Designing a nanobody against a fungal EthD domain

A leucine stands among small alanines and glycines in a helical stretch of our target, an EthD domain-containing protein from Hypocreales. The binder is a nanobody of 123 residues, numbered sequentially along its chain. Every structure and outcome here is computed, and none is measured.

The target sequence: MSYVVTVLYPHREGATFDHKYYLDKHMPLVDRHWKPAGLQKWEIVDFDFSADGKAPQFSVAAVLTWKDEESSKAALAGPGGAEIVGDIVKFSSEQPIIIAGRLAATG

The starting nanobody: QVQLVESGGGLVQAGGSLRLSCAASGFTFSDYSSGWYRQAPGKEREFVAAILYGGGSTYYADSVKGRFTISRDNAKNTVYLQMNSLKPEDTAVYYCAVLLFWRGGIIVPNYYWGQGTQVTVSS

In silico complex, binder last:
């Protein structure tokens, strides 16, 4: 059962996010370690709209689709996990919030 | 107040064995995944082994597969690395690392590190 890990970077006054580093350096690092470990795809969302007209609560989401739950947890705790987590400070002033669950449906 | 204390390092001849321990405090052992990393002089820190919370699945770097075994003792809140058939290239400072998960989901992934224990393998 596919497992989806969503990484949300908070949008706060003064927060920064280096999109160029993220796509040019961080995501290739993720590919190198986590694709062989069962990461099937990743999708990056840049939030620019909230229906209430205010700034979105998050600026960026990374949606990571894994082959199963065990693979996602192993990858985070295994080879490369510390390097990837430690790299976050190089592109985000904010610590992300991570939520995860089973892929329940697609349309 | 997460604290990790490594022990069990030392000098050993090639082909010998050592058992490293990592005593953890400030959190419940079963709520985290833990691992061992090592750093030789002039080299970057490299992954050695990991053991996951829950089912206790294990992973190893290719260079140590079949020679090293990671395990944990939940009653003692301690992670072990049994190192057999040691080689001079295993010489390094060995670091214990943990990744904590907050109950009710992952809020912020945080890695915590010990101070390290020296392993020296003589030829």
């Amino acid at each position: 059962m596919s497992y989806v890990v969503t990484v949300l970077y908070p949008h706060r006054e003064g927060a920064t996010f280096d999109h160029k580093y993220y796509l040019d350096k961080h995501m290739p690092l993720v590919d190198r370690h986590w694709k062989p470990a069962g990461l099937q795809k990743w999708e990056i969302v840049d939030f620019d709209f909230s229906a209430d007209g205010k700034a979105p609560q998050f600026s960026v989401a990374a949606v990571l689709t894994w082959k199963d739950e065990e693979s996602s947890k192993a990858a985070l705790a295994g080879p490369g996990g510390a390097e990837i987590v430690g790299d976050i400070v190089k592109f985000s002033s904010e610590q992300p919030i991570i939520i995860a669950g089973r892929l329940a449906a697609t349309g | 107040q997460v604290q990790l204390v490594e022990s069990g390092g030392g000098l050993v001849q090639a082909g010998g064995s050592l058992r490293l321990s990592c005593a953890a405090s400030g959190f419940t052992f079963s709520d985290y995944s833990s691992g061992w990393y090592r750093q030789a002089p002039g080299k970057e820190r490299e992954f050695v082994a990991a053991i996951l919370y829950g089912g206790g699945s294990t992973y190893y770097a290719d260079s140590v597969k079949g020679r090293f075994t990671i395990s944990r003792d939940n009653a003692k809140n301690t992670v072990y690395l049994q190192m057999n058939s040691l080689k001079p290239e295993d010489t390094a400072v060995y670091y214990c690392a943990v990744l904590l998960f907050w109950r009710g989901g992952i809020i912020v992934p945080n890695y915590y590190w010990g101070q390290g224990t020296q392993v020296t393998v003589s030829s």

Each mutant is built on and compared with the best design so far, called the reference. Replacements are always in the nanobody. The first reference is the starting design, which has no reliable placement on the target.

1. What happens with Y53K in CDR2 and L99V in CDR3? The mutant ranks worse. It trades an aromatic ring for a positive charge and shortens a hydrophobic side chain, but neither design docks convincingly, so contacts cannot explain the difference.

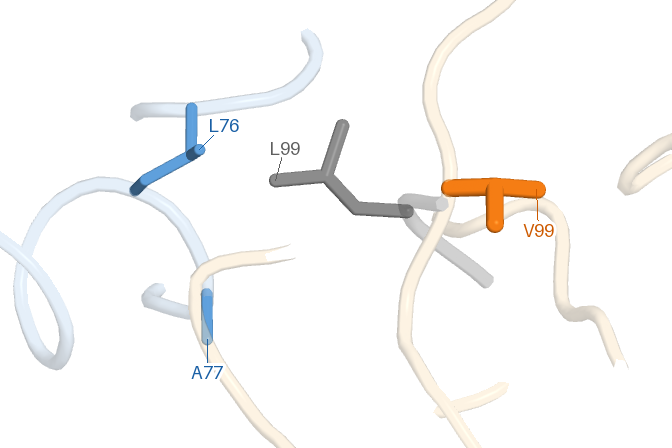
L99V near target L76 and A77, with the old side chain in gray, the new one in orange and target residues in blue. The close-ups each come from a single predicted structure, whose polar contacts are dashed; only those that persist from model to model count as bonds in the text.

2. How do A50L and Y53F, both in CDR2, fare? Predicted binding is weaker. One adds bulk and the other removes a hydroxyl. With the pose still uncertain, neither can be singled out, and both are dropped.

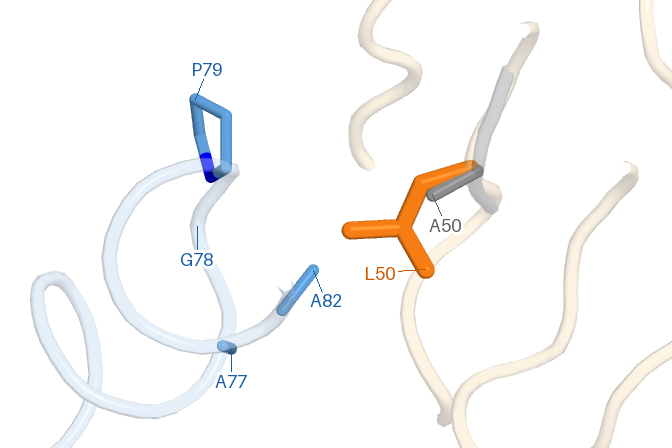
A50L near target A77, G78, P79 and A82, with the old binder laid onto the new pose.

3. What about I107R with Y111F in CDR3? The pair is expected to hurt. The loop gains a charge and loses a hydroxyl, but there is again no dependable interface to interpret. The starting design remains the reference.

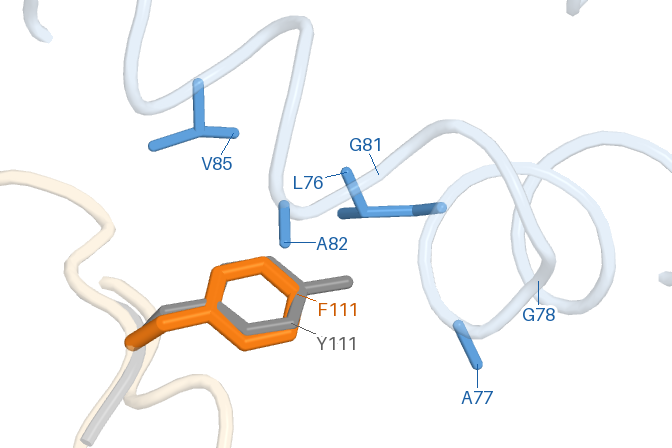
Y111F beside target L76, A77, G78, G81, A82 and V85.

4. What does G55S do in CDR2? It is expected to help, and this mutant becomes the reference. A credible pose now appears, with S55 hydrogen-bonded to target E70. Glycine has no side chain to offer, whereas a serine hydroxyl suits a carboxylate and may help anchor the loop.

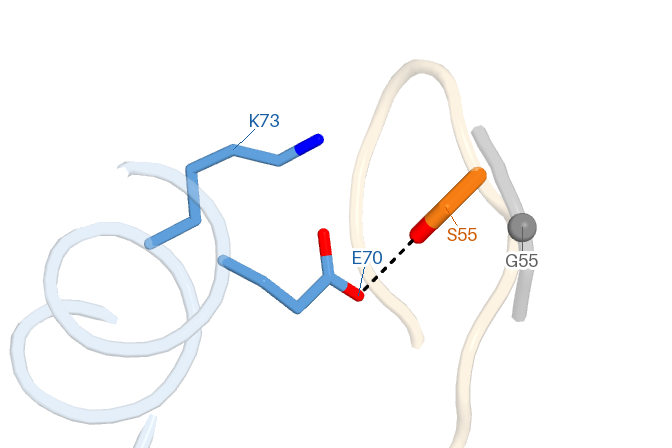
G55S with target E70 and K73.

5. Can glutamine take over in CDR3, as Y111Q? Predicted binding is much weaker. In the reference, Y111 hydrogen-bonds to the backbone of target L76 and lies against G81, A82 and V85. With glutamine, the pose becomes uncertain. An amide can donate a hydrogen bond, but probably cannot cover this flat, nonpolar patch as a ring does.

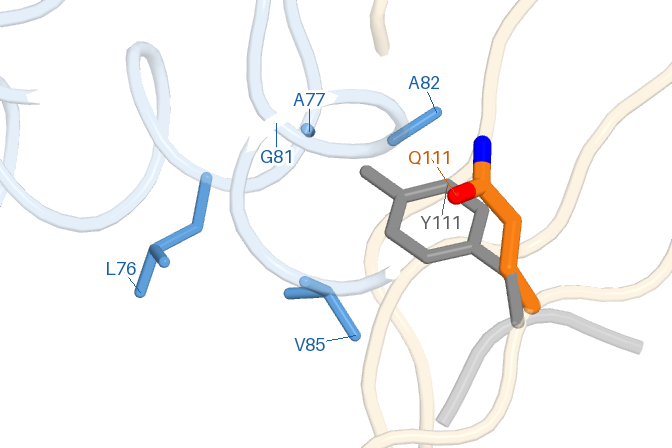
Y111Q among target L76, A77, G81, A82 and V85.

6. And aspartate at the same position, Y111D? This ranks far worse, and the model cannot place the binder reliably. Aspartate is too short to reproduce the tyrosine's contacts, and its charge seems a poor match for nonpolar neighbors. Y111 stays.

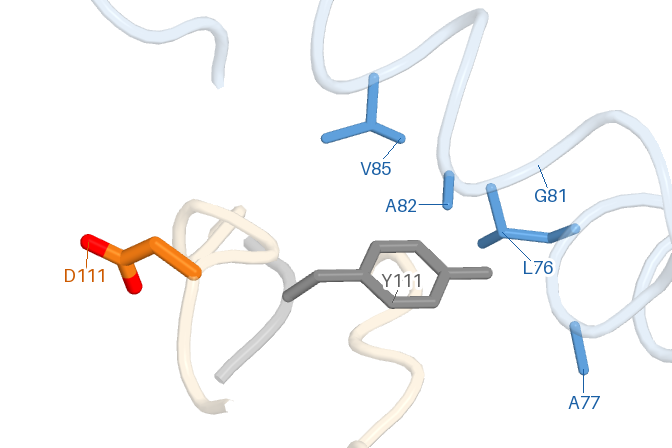
Y111D laid onto the earlier design's pose, near target L76, A77, G81, A82 and V85.

7. What follows from A50I in CDR2? The mutant is expected to be a much weaker binder. A50 rests against target A77, and no clear pose survives the replacement. The surfaces probably meet too closely for a larger side chain, which would also fit the earlier result for the pair containing A50L.

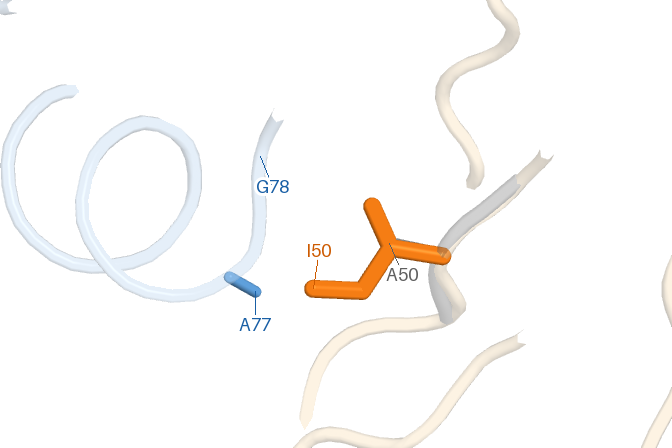
A50I laid onto the earlier design's pose, beside target A77 and G78.

8. How does CDR2 respond to G54Y? The replacement is computed to be unfavorable. G54 makes no consistent contact with the target, yet tyrosine leaves the pose in doubt. No lost side-chain contact accounts for this, though the turn may need glycine's backbone freedom.

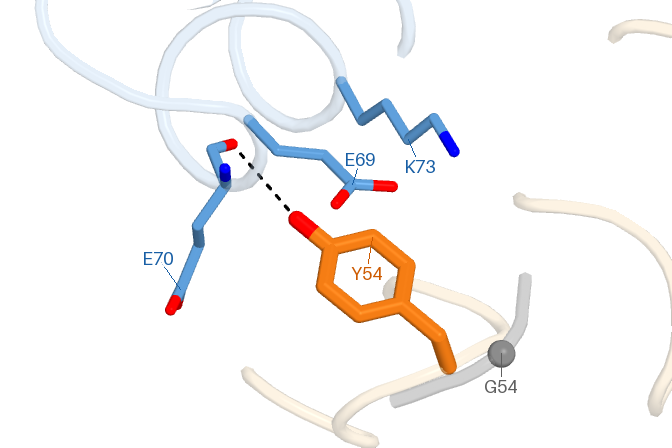
G54Y near target E69, E70 and K73.

9. What if CDR3 gains one proline and loses another, through L99P and P109A? The mutant ranks better and is the new reference. L99 touches target L76, while P99 reaches both L76 and A77. P109 lies against target I98; A109 keeps that contact and adds packing and a backbone-to-backbone hydrogen bond with target P96. Alanine has the backbone NH that proline lacks, which plausibly allows this bond. Binder V108 loses its own contact with P96, and neither replacement can be credited alone.

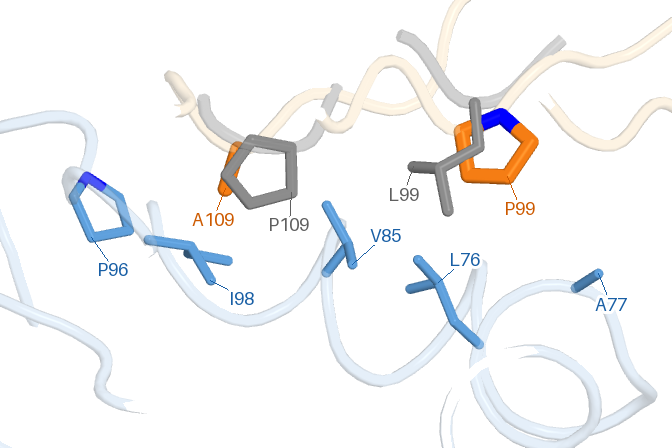
L99P and P109A with target L76, A77, V85, P96 and I98.

10. Where do L52Y and G54D take CDR2? They are expected to hurt badly. L52 nestles against target K73 and A74, G54 has no lasting partner, and the mutant has no trustworthy pose. Tyrosine may be too large here, or the turn may again miss its glycine; the pair cannot separate these explanations.

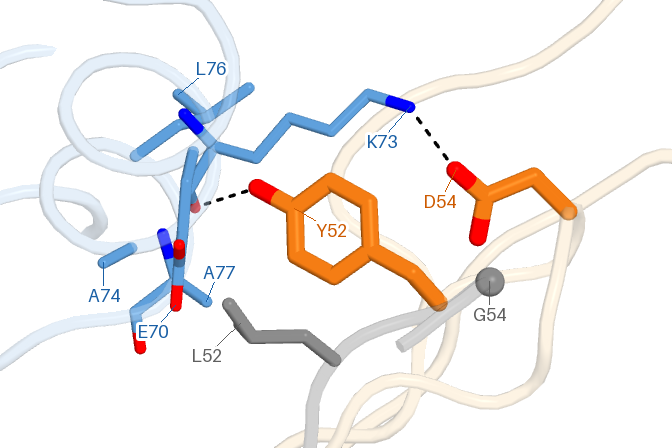
L52Y and G54D near target E70, K73, A74, L76 and A77.

11. What is the effect of P99Y with Y111F in CDR3? Predicted binding is far weaker, and the docking becomes unreliable. A large ring replaces the compact proline that meets target L76 and A77. Phenylalanine keeps the ring at 111 but lacks the hydroxyl that presumably bonds to the L76 backbone. Either change could be responsible.

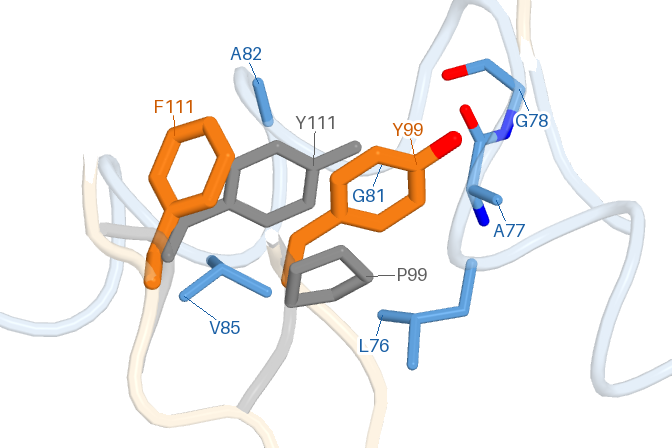
P99Y and Y111F laid onto the earlier design's pose, with target L76, A77, G78, G81, A82 and V85.

12. How does S57Y in CDR2 compare? It ranks much worse. Like S55, S57 hydrogen-bonds to target E70, while the mutant settles into no definite pose. Tyrosine also has a hydroxyl, but holds it much farther from the backbone, probably too far to preserve that geometry.

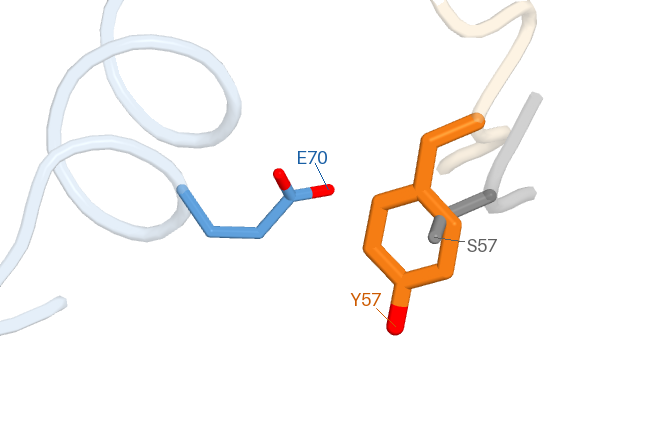
S57Y with target E70.

13. What does L52F do by itself? It is computed to be strongly unfavorable. The leucine's fit against target K73 and A74 gives way to an uncertain pose. Both side chains are hydrophobic, so shape is the likely issue: a rigid ring may not sit where a branched chain does.

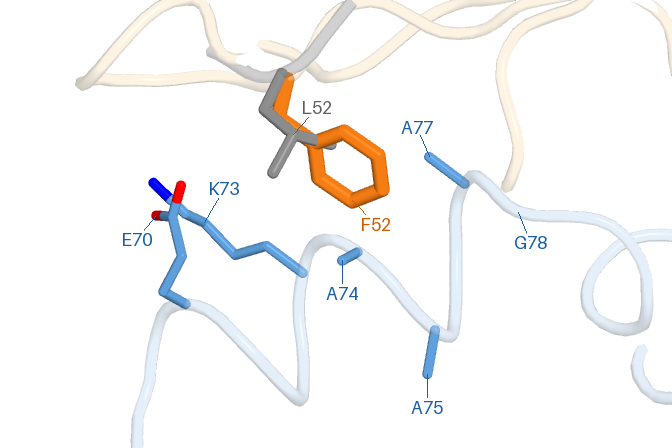
L52F laid onto the earlier design's pose, near target E70, K73, A74, A77 and their neighbors.

14. And L52W in CDR2 together with G105V in CDR3? This mutant is expected to be a far weaker binder, with no convincing placement. G105 has no regular target contact, though valine could alter the loop. Tryptophan, like tyrosine and phenylalanine, may crowd target K73 and A74, but only phenylalanine is tested alone. L52 stays.

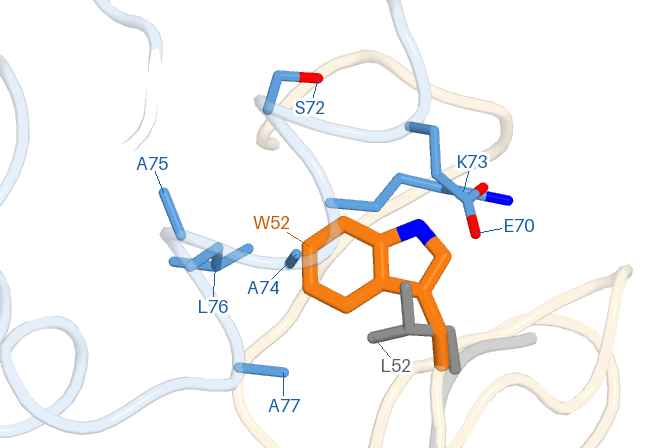
L52W laid onto the earlier design's pose, near target E70, K73, A74, L76, A77 and their neighbors.

15. What comes of L100P and N110K in CDR3? Predicted binding is stronger, and both carry into the reference. L100 has no stable contact, whereas P100 sits against target L76 and V85. K110 only grazes target V85 and Q95, just as N110 does. Adjacent prolines may stiffen the loop against the hydrophobic patch, although the lysine's share is unknown.

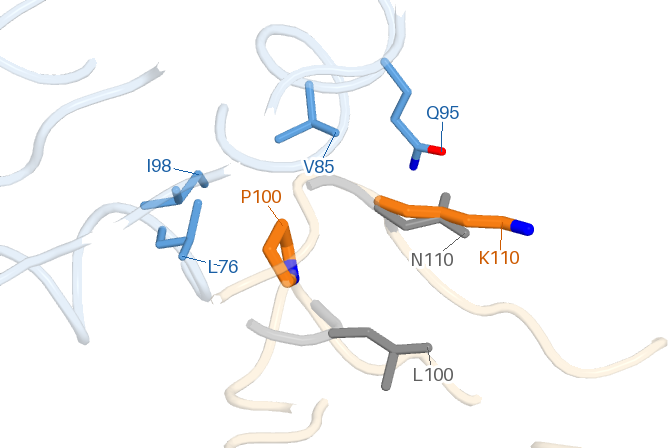
L100P and N110K with target L76, V85, Q95 and I98.

16. What about S34A in CDR1 with V108L in CDR3? The pair is expected to help, and both are kept. V108 merely brushes target Q95, while the longer leucine packs against it. Position 34 has no persistent target contact as either serine or alanine, so any effect there is probably indirect. The extra reach at 108 is a plausible contributor, but is not tested separately.

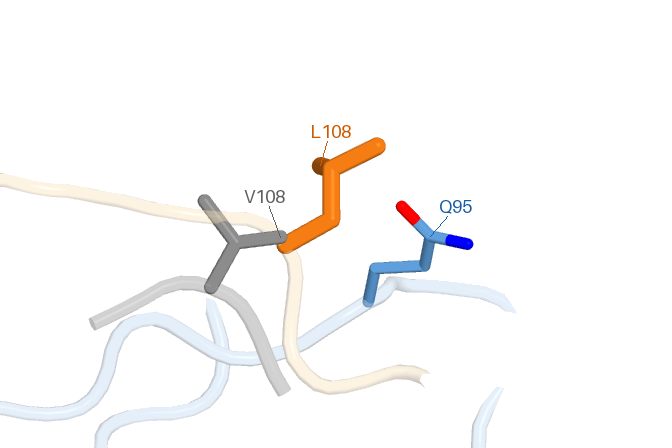
V108L beside target Q95.

That last mutant is the best design overall, carrying S34A, G55S, L99P, L100P, V108L, P109A and N110K. It ranks far better than the start, and its predicted interface is moderately confident.

The final sequence: QVQLVESGGGLVQAGGSLRLSCAASGFTFSDYSAGWYRQAPGKEREFVAAILYGSGSTYYADSVKGRFTISRDNAKNTVYLQMNSLKPEDTAVYYCAVPPFWRGGIILAKYYWGQGTQVTVSS

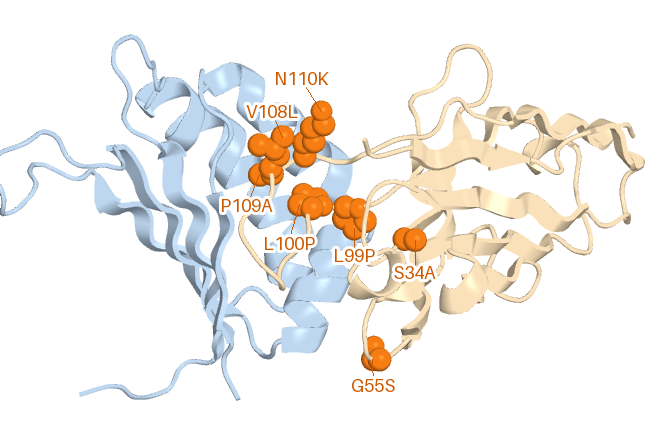
The whole final complex, with the target in pale blue, the binder in pale orange and side chains that differ from the start as orange spheres.

So what does this target want? The predictions favor a close, mostly nonpolar fit around its L76, A77 and V85. Binder Y111 supplies a ring and a hydrogen bond, with compact prolines at 99 and 100 and a small alanine at 50. In CDR2, the models prefer leucine at 52 against target K73 and A74, and short hydroxyl side chains at 55 and 57 for target E70. Binder Y53 also packs against K73 and hydrogen-bonds to it through the backbone. Farther along CDR3, L108 and A109 cover target Q95, P96 and I98.

Other modelled contacts go untested. Binder W102 lies against target V5, L76 and I98, and R103 forms a salt bridge with target E69. Binder Y59 meets target A74, while framework residues Y37 and W113 meet A82, and F47 covers G78 and P79.

The predictions argue against extra bulk at binder positions 50, 54 and 57, aromatic rings at 52, and glutamine or aspartate at 111. Tyrosine at 99 and phenylalanine at 111 are also suspect, though judged only in combinations. Overall they favor small, well-fitted side chains against the target's helical surface, with the tyrosine at 111 left in place.